Biochemist: What is the target?

Structural biologist: A STAS/SEC14 domain-containing protein from Pseudoalteromonas, possibly just one domain of it. The site is mainly helical, with hydrophobic residues such as Met36, Phe43 and Leu73 alongside acidic Glu33 and Asp40.

Biochemist: The target sequence is: MCIQSQFLPHGKYSLQIQNGIILIKARGAWNLEGKMSLMDELFSSIKLTNQKYFSMLVDVSEFELGTPDFQALGVIEKTKLIELGLRKTAYVNSVKRNSHIQQIASMQPHSSKYQWRIFNSYYAAQRWLADESLNNLFKLS

The starting nanobody, numbered sequentially along its chain, is: QVQLVESGGGLVQAGGSLRLSCAASGSTLSLKHVGWYRQAPGKQRELVAAISKHGFTLYADSVKGRFTLSRDNAKNTVYLQMNSLKPEDTAVYYCNVLDGLNYWGQGTQVTVSS

The two are predicted to dock like this:
């Protein structure tokens, strides 16, 4: 007897580039396949920025959690992105729910080359990403 | 559904190498993200390495620099080259597509003696 669900969490996302920043909105429940698909698109998008270093703004307000495999890959994923030039990630959470924030925090590596922060608005996130004092630490061109 | 058969396991001394194969029958792997997992006795299955359908690879920190994942679409096979093996790499190794709908195979035993 097969007990597999007909519908598995995949995750939904939108991705765009504005002023050299990769903007992502993540929605719903996520699995490893969804994360790998996002990674494929991220890899292509990084090349299109034509920049040595980049930042991300990730709206997680509608993100409902990922599977254990999704979470386990998170540190590995972020470490790879840092190798590719990621220096700052601003997470936007505009809702009162915080349980997903714990999972997001668990997927962040500790690196002197990388900073991440959580904000309750796009405005605050965008201001932090534009802060030039942090650019001197990473020798951005 | 994809039928996957793991092979290439065995007994090897620490510092040695093994090459694991993940061969698919019937269906093509070229359109799939594929992962290698391992499960030691009494522990949960853990992801070791993953390769996207476009060839992008990710590795767990415990194996990075020692393991290399590749795919040969002509042979419908994904390989895990394991170098500098350590006793803590001892486990049953499984491959699977990452869509969450496929059954696990029987795996292949890797045993690394000190």

How do they meet?

Structural biologist: The structures and the binding outcomes are all computed, with nothing measured at the bench. In the nanobody's CDR2, Ser52 and His54 hydrogen-bond to target Asp40, while Phe56 and Leu58 cover hydrophobic surface. His33 in CDR1 and Leu98 in CDR3 lie near target Glu33.

Biochemist: What happens to binding when the nanobody carries L98F/G100E?

Structural biologist: It is predicted to improve, making this candidate the incumbent, our best so far. In CDR3, Leu98 packs against target Leu32 and makes a backbone hydrogen bond to Glu33. Phe98 loses that bond but spreads over Leu32, Glu33 and Met36. Position 100 has no stable contact either way, so the larger ring is the likelier cause, though it isn't tested alone.

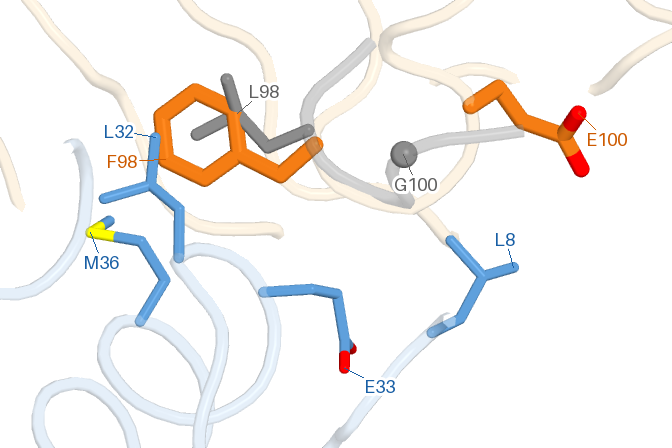
L98F/G100E near target Leu32, Glu33 and Met36, with old side chains gray, new ones orange and target residues blue. Here and below, any dashes link polar atoms that lie close in one sampled model; the text goes by what most predictions agree on, which may be fewer bonds.

Biochemist: If F56Y/L101E were the only difference from the incumbent, would binding remain the same?

Structural biologist: No, it is expected to fall sharply. Phe56 rests on target Met39, Phe43 and Lys80, while Leu101 in CDR3 only grazes the target. Tyrosine's hydroxyl may fit poorly there, but this candidate has no reliable pose to inspect.

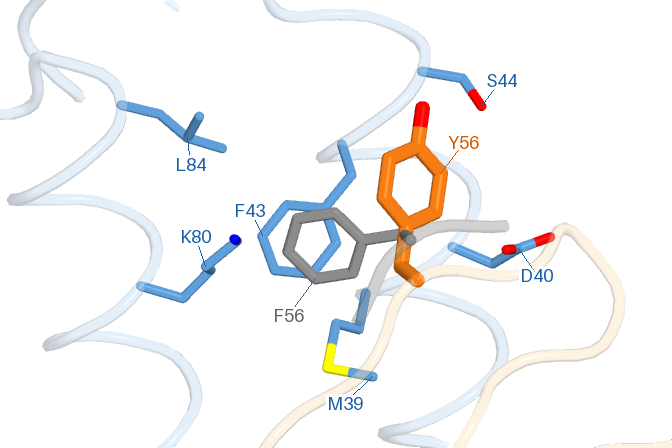
F56Y beside target Met39, Phe43 and Lys80.

Biochemist: Does F56Y/D99S/L101E help or hurt?

Structural biologist: It hurts in the prediction, though less than the previous candidate, so D99S softens the loss. Tyr56 keeps target Phe43 but trades Met39 and Lys80 for a hydrogen bond to Lys47. Asp99 sits against target Glu33, acid against acid. Neutral Ser99 removes that pairing and hydrogen-bonds to target Gln6 and the backbones of Phe7 and Glu33.

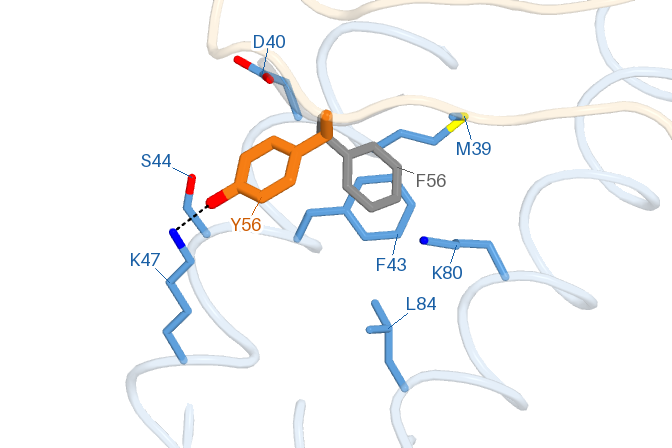
F56Y with target Phe43 and Lys47.

Biochemist: Is S52N/F56I/D99S harmful or helpful to the complex?

Structural biologist: Very harmful, as modelled, and the pose is uncertain. Asparagine may be too large for Ser52's place against target Asp40, and isoleucine lacks the broad face that Phe56 lays on target Phe43.

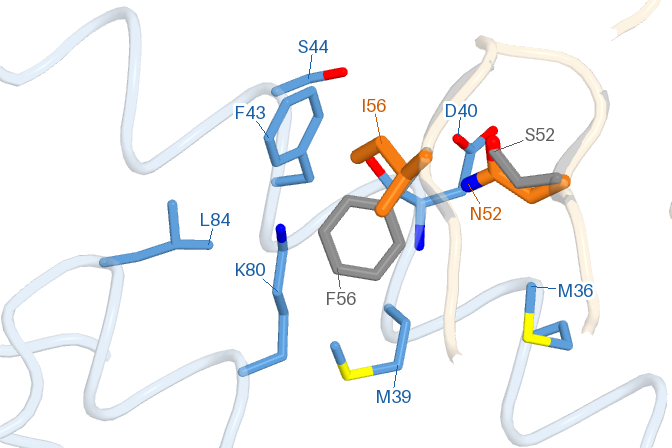
S52N and F56I, overlaid on the earlier pose, near target Asp40 and Phe43.

Biochemist: What happens with H54K/L101E?

Structural biologist: Predicted binding stays about level, so the incumbent stands. Like histidine, Lys54 contacts target Asp40, but it also reaches Glu41 for a salt bridge and Ser44 for a hydrogen bond. Possibly offsetting this, the nanobody's Phe56 loses target Met39 and Lys80, and its Asp99 lies close to like-charged Glu33.

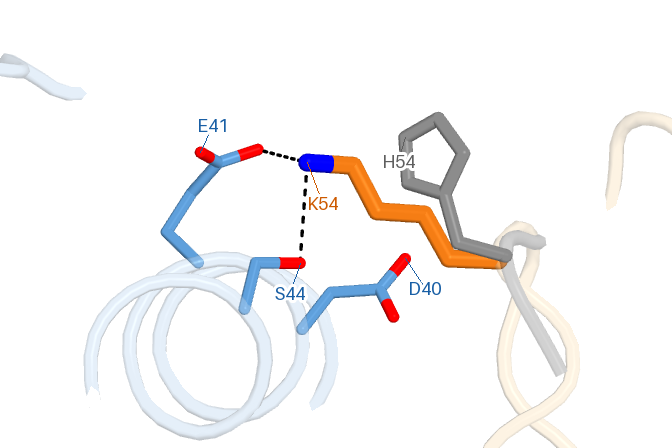
H54K with target Asp40, Glu41 and Ser44.

Biochemist: Would binding remain the same with T28I/F56Y?

Structural biologist: No, the prediction is weaker binding, without a trustworthy pose. Thr28 in CDR1 has no steady contact to lose, so suspicion falls on disturbing Phe56's packing in this background.

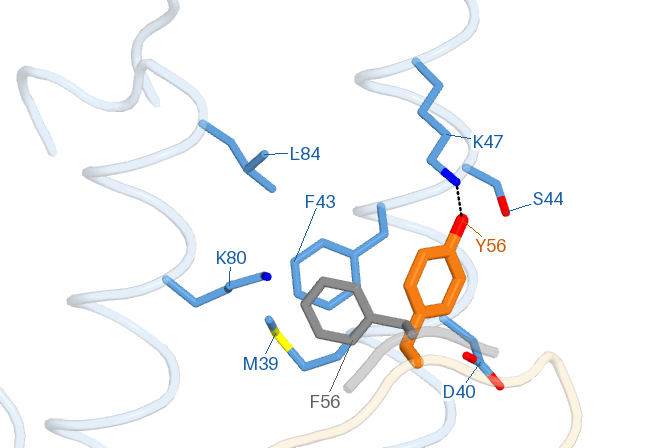
F56Y among target Met39, Phe43 and Lys80.

Biochemist: Does H54K/F56Y/D99S help or hurt?

Structural biologist: It is predicted to help, and becomes the incumbent. Lys54 again reaches target Glu41 and Ser44. Tyr56 leaves Met39 and Lys80 to pack on Asp40 and Phe43 and hydrogen-bond to Ser44. Ser99 pairs with the backbone of target Phe7, and the nanobody's Lys53 gains a salt bridge to Glu33. All three replacements have appeared in candidates that brought no gain, so they seem to depend on their partners. Perhaps Lys54 favors a ring position where the hydroxyl is useful.

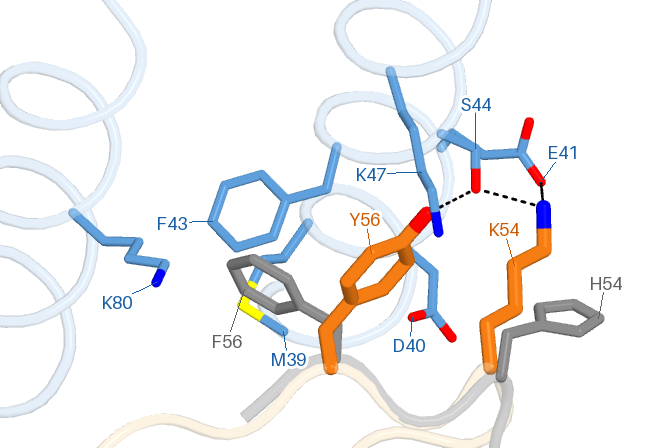
H54K and F56Y with target Asp40, Glu41, Phe43 and Ser44.

Biochemist: Is S52P/L58A/L101N harmful or helpful?

Structural biologist: Severely harmful in the model, with no dependable pose. Proline lacks the hydroxyl that Ser52 offers target Asp40. Alanine is too short to replace Leu58 across target Met39, Phe43, Leu73, Ile76 and Lys80. Either could explain it.

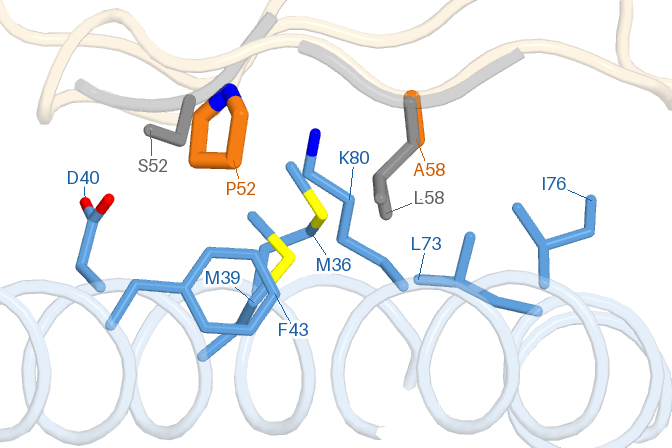
S52P and L58A, overlaid on the earlier pose, near target Asp40, Leu73 and Ile76.

Biochemist: What happens with A50V/L101E?

Structural biologist: Binding probably improves, and both are carried forward. In CDR2, Ala50 only brushes target Met36, whereas Val50 packs against Met36 and Leu73. Framework Leu47 also gains target Leu73, although Lys53 loses its salt bridge. Glu101 makes no stable contact, so I infer that valine fills a small hydrophobic gap.

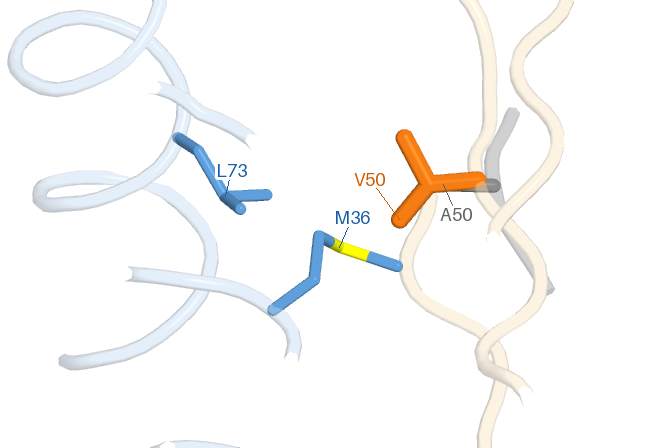
A50V with target Met36 and Leu73.

Biochemist: Would T28I/I51L leave binding the same?

Structural biologist: Yes, roughly, by prediction, and neither is kept. Position 28 stays clear of the target, and CDR2 position 51 just skims target Met36 with either side chain.

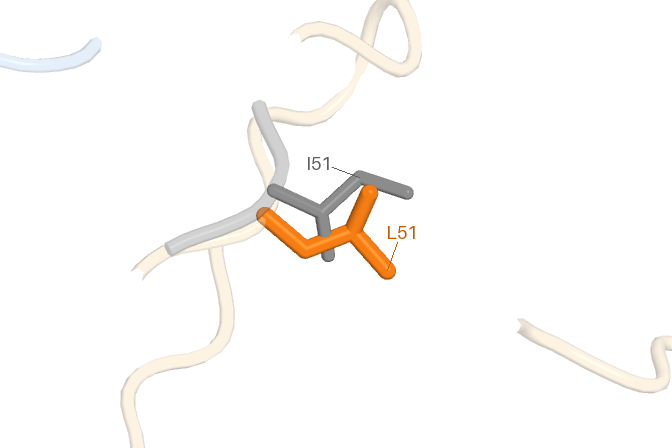
I51L, with no target residue close enough to draw.

Biochemist: Does H33F/K54H help or hurt?

Structural biologist: It is expected to hurt badly, and the pose becomes uncertain. The nanobody's His33 packs on target Met36 and hydrogen-bonds to Ser37, a bond phenylalanine's ring cannot make. Restoring His54 presumably also gives up the reach to target Glu41 and Ser44.

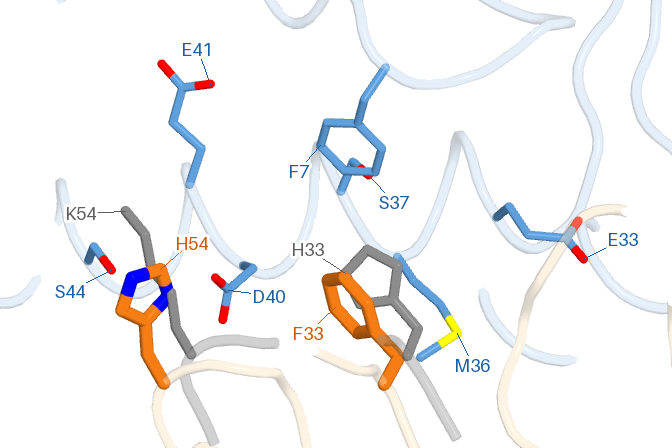
H33F and K54H near target Met36, Ser37, Glu41 and Ser44.

Biochemist: Is L58I/Y59R/F98N harmful or helpful?

Structural biologist: The computed effect is very harmful. Ile58 keeps most of leucine's contacts but loses target Lys80, and position 59 barely meets Ile76 either way. Small, polar Asn98 gives up phenylalanine's packing on target Leu32, and Tyr56 loses a hydrogen bond to the target's Ser44 backbone. Lost packing is plausible, but the blame can't be divided.

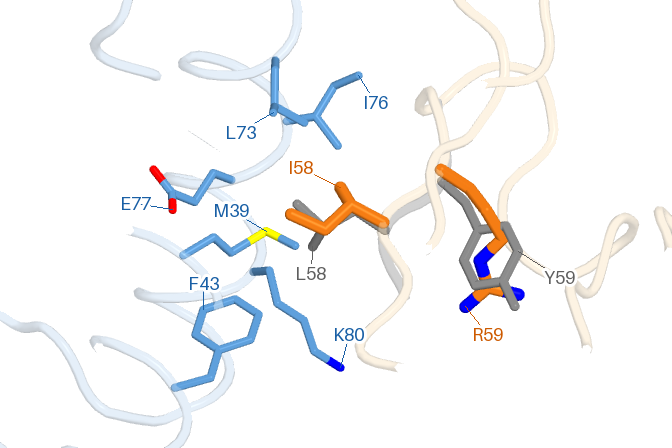
L58I and Y59R near target Phe43, Ile76 and Lys80.

Biochemist: What happens with L31K/I51L/E100R?

Structural biologist: Predicted binding improves, giving a new incumbent. Position 31 in CDR1 makes no steady contact, and Leu51 changes little. Unlike glutamate, Arg100 lightly touches target Gln6 and Glu33, and framework Tyr37 gains packing on target Asp69. Added positive charge may suit this acidic surface, but such sparse contacts don't settle the cause.

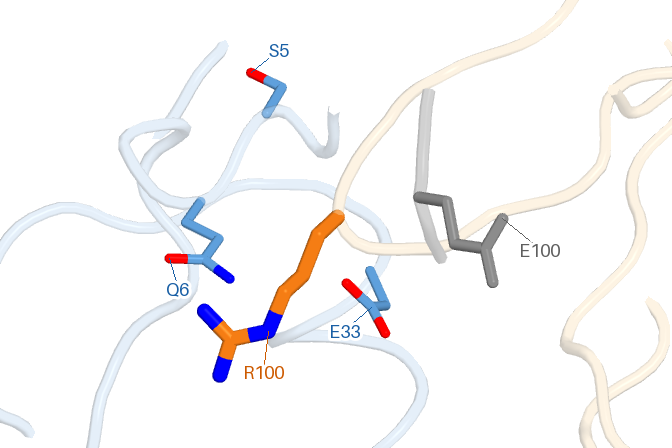
E100R near target Ser5, Gln6 and Glu33, with the old binder overlaid on the new pose.

Biochemist: Would binding remain the same with S52N/L58D?

Structural biologist: No, a steep drop is predicted, with no reliable pose. Aspartate puts a negative charge where Leu58 covers hydrophobic surface, beside target Glu77. Asparagine again replaces the compact serine that bonds to target Asp40.

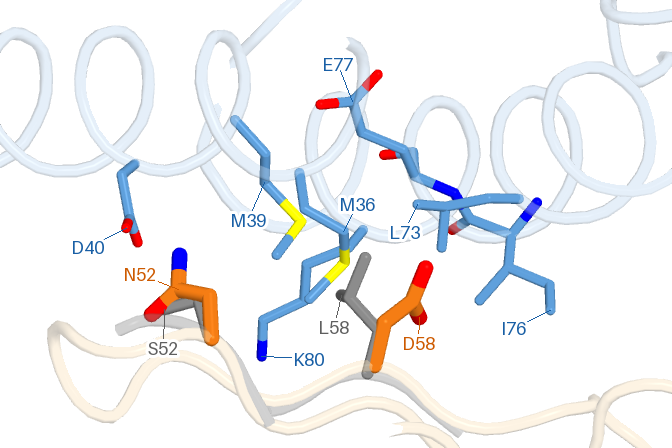
S52N and L58D, overlaid on the earlier pose, near target Asp40, Ile76 and Glu77.

Biochemist: Does V50A/Y56I/S99D help or hurt?

Structural biologist: It hurts greatly in the model. Ala50 loses target Leu73 and hardly reaches Met36. Ile56 packs on target Met39 and Phe43 but cannot make tyrosine's hydrogen bonds to Ser44. Asp99 returns an acid near target Glu33. The nanobody's Lys54 also loses its salt bridge, and Leu58 loses target Phe43, suggesting that the CDR2 contacts support one another.

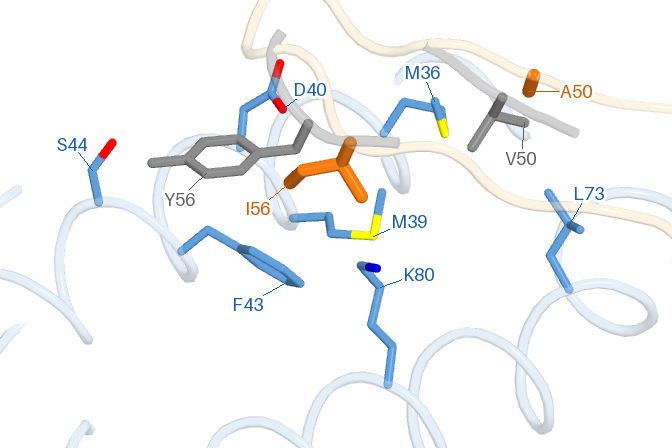
V50A and Y56I near target Met36, Phe43, Ser44 and Leu73.

Biochemist: Is V50Y/L58N/R100K harmful or helpful?

Structural biologist: Strongly harmful, as predicted, and the pose is unresolved. Tyrosine may overfill Val50's space between target Met36 and Leu73, while asparagine makes position 58 polar. Lys100 preserves the charge at a marginal contact, so it is the least likely cause.

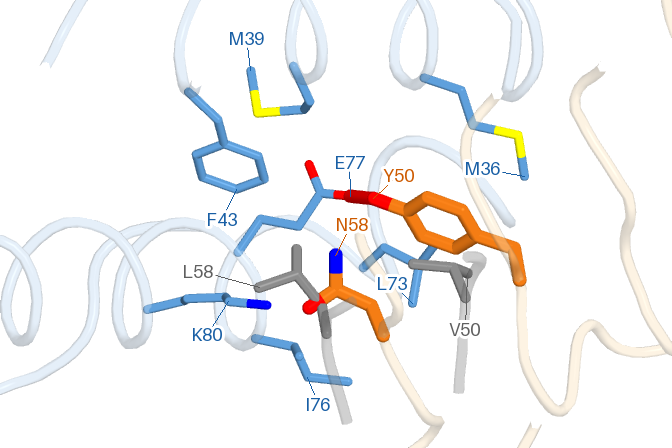
V50Y and L58N near target Met36, Leu73 and Ile76.

Biochemist: What happens with S52G/K54S/S99L?

Structural biologist: Binding probably deteriorates a great deal, and no pose is convincing. Glycine removes Ser52's hydroxyl from target Asp40, and Ser54 has neither the length nor the charge to bridge to Glu41. Ser99 only grazes target Glu33, so I suspect the CDR2 replacements.

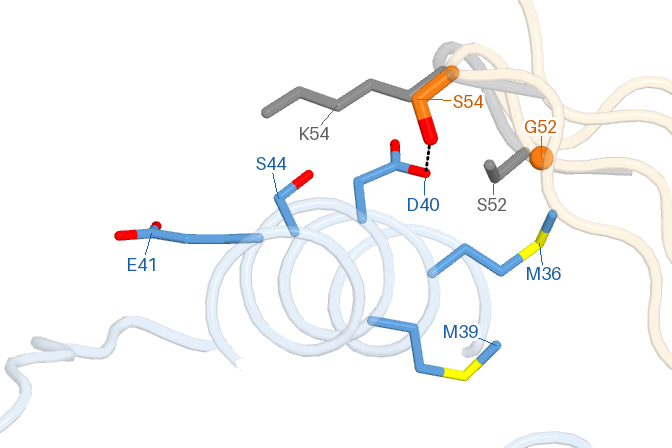
S52G and K54S, near target Asp40, Glu41 and Ser44.

Biochemist: Which design is best overall?

Structural biologist: The one carrying L31K/A50V/I51L/H54K/F56Y/L98F/D99S/G100R/L101E. It is predicted to bind far better than the start, with a confidently modelled interface.

Its sequence is: QVQLVESGGGLVQAGGSLRLSCAASGSTLSKKHVGWYRQAPGKQRELVAVLSKKGYTLYADSVKGRFTLSRDNAKNTVYLQMNSLKPEDTAVYYCNVFSRENYWGQGTQVTVSS

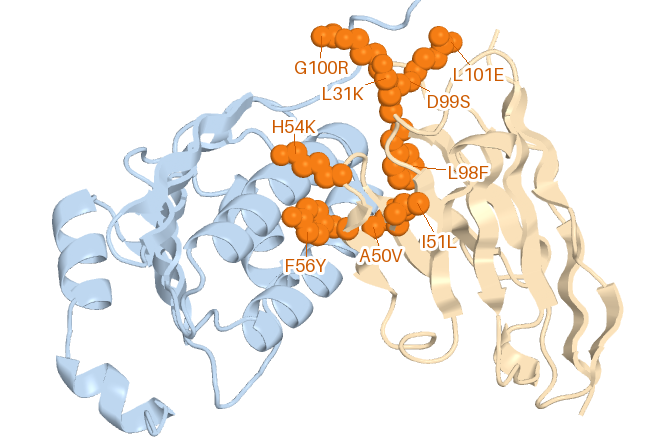
The final complex, with the target pale blue, the nanobody pale orange and side chains that differ from the start as orange spheres.

Biochemist: So what does this target want from a binder?

Structural biologist: The predictions favor a CDR2 that combines fitted hydrophobic packing with polar contacts. Leu58 covers the patch around target Met39, Phe43, Leu73 and Ile76, and modestly sized Val50 fits against Met36 and Leu73. Small Ser52 bonds to target Asp40, long, positive Lys54 reaches Glu41, and Tyr56 bonds to Ser44, though tyrosine is favored only together with Lys54 and Ser99.

Around that core, the models favor aromatic Phe98 on target Leu32, hydrogen-bonding His33 at target Ser37, and neutral or positive CDR3 residues near target Glu33. The framework contributes too, with Tyr37, Leu47 and Lys64 meeting target Asp69, Leu73 and Glu83, respectively.

They argue against replacing Ser52 or Leu58, putting isoleucine at 56, placing a bulky ring at 50, or losing the ring at 98. Because replacements always come in groups, these warnings are inferences about single positions, and whether any design really binds remains unknown.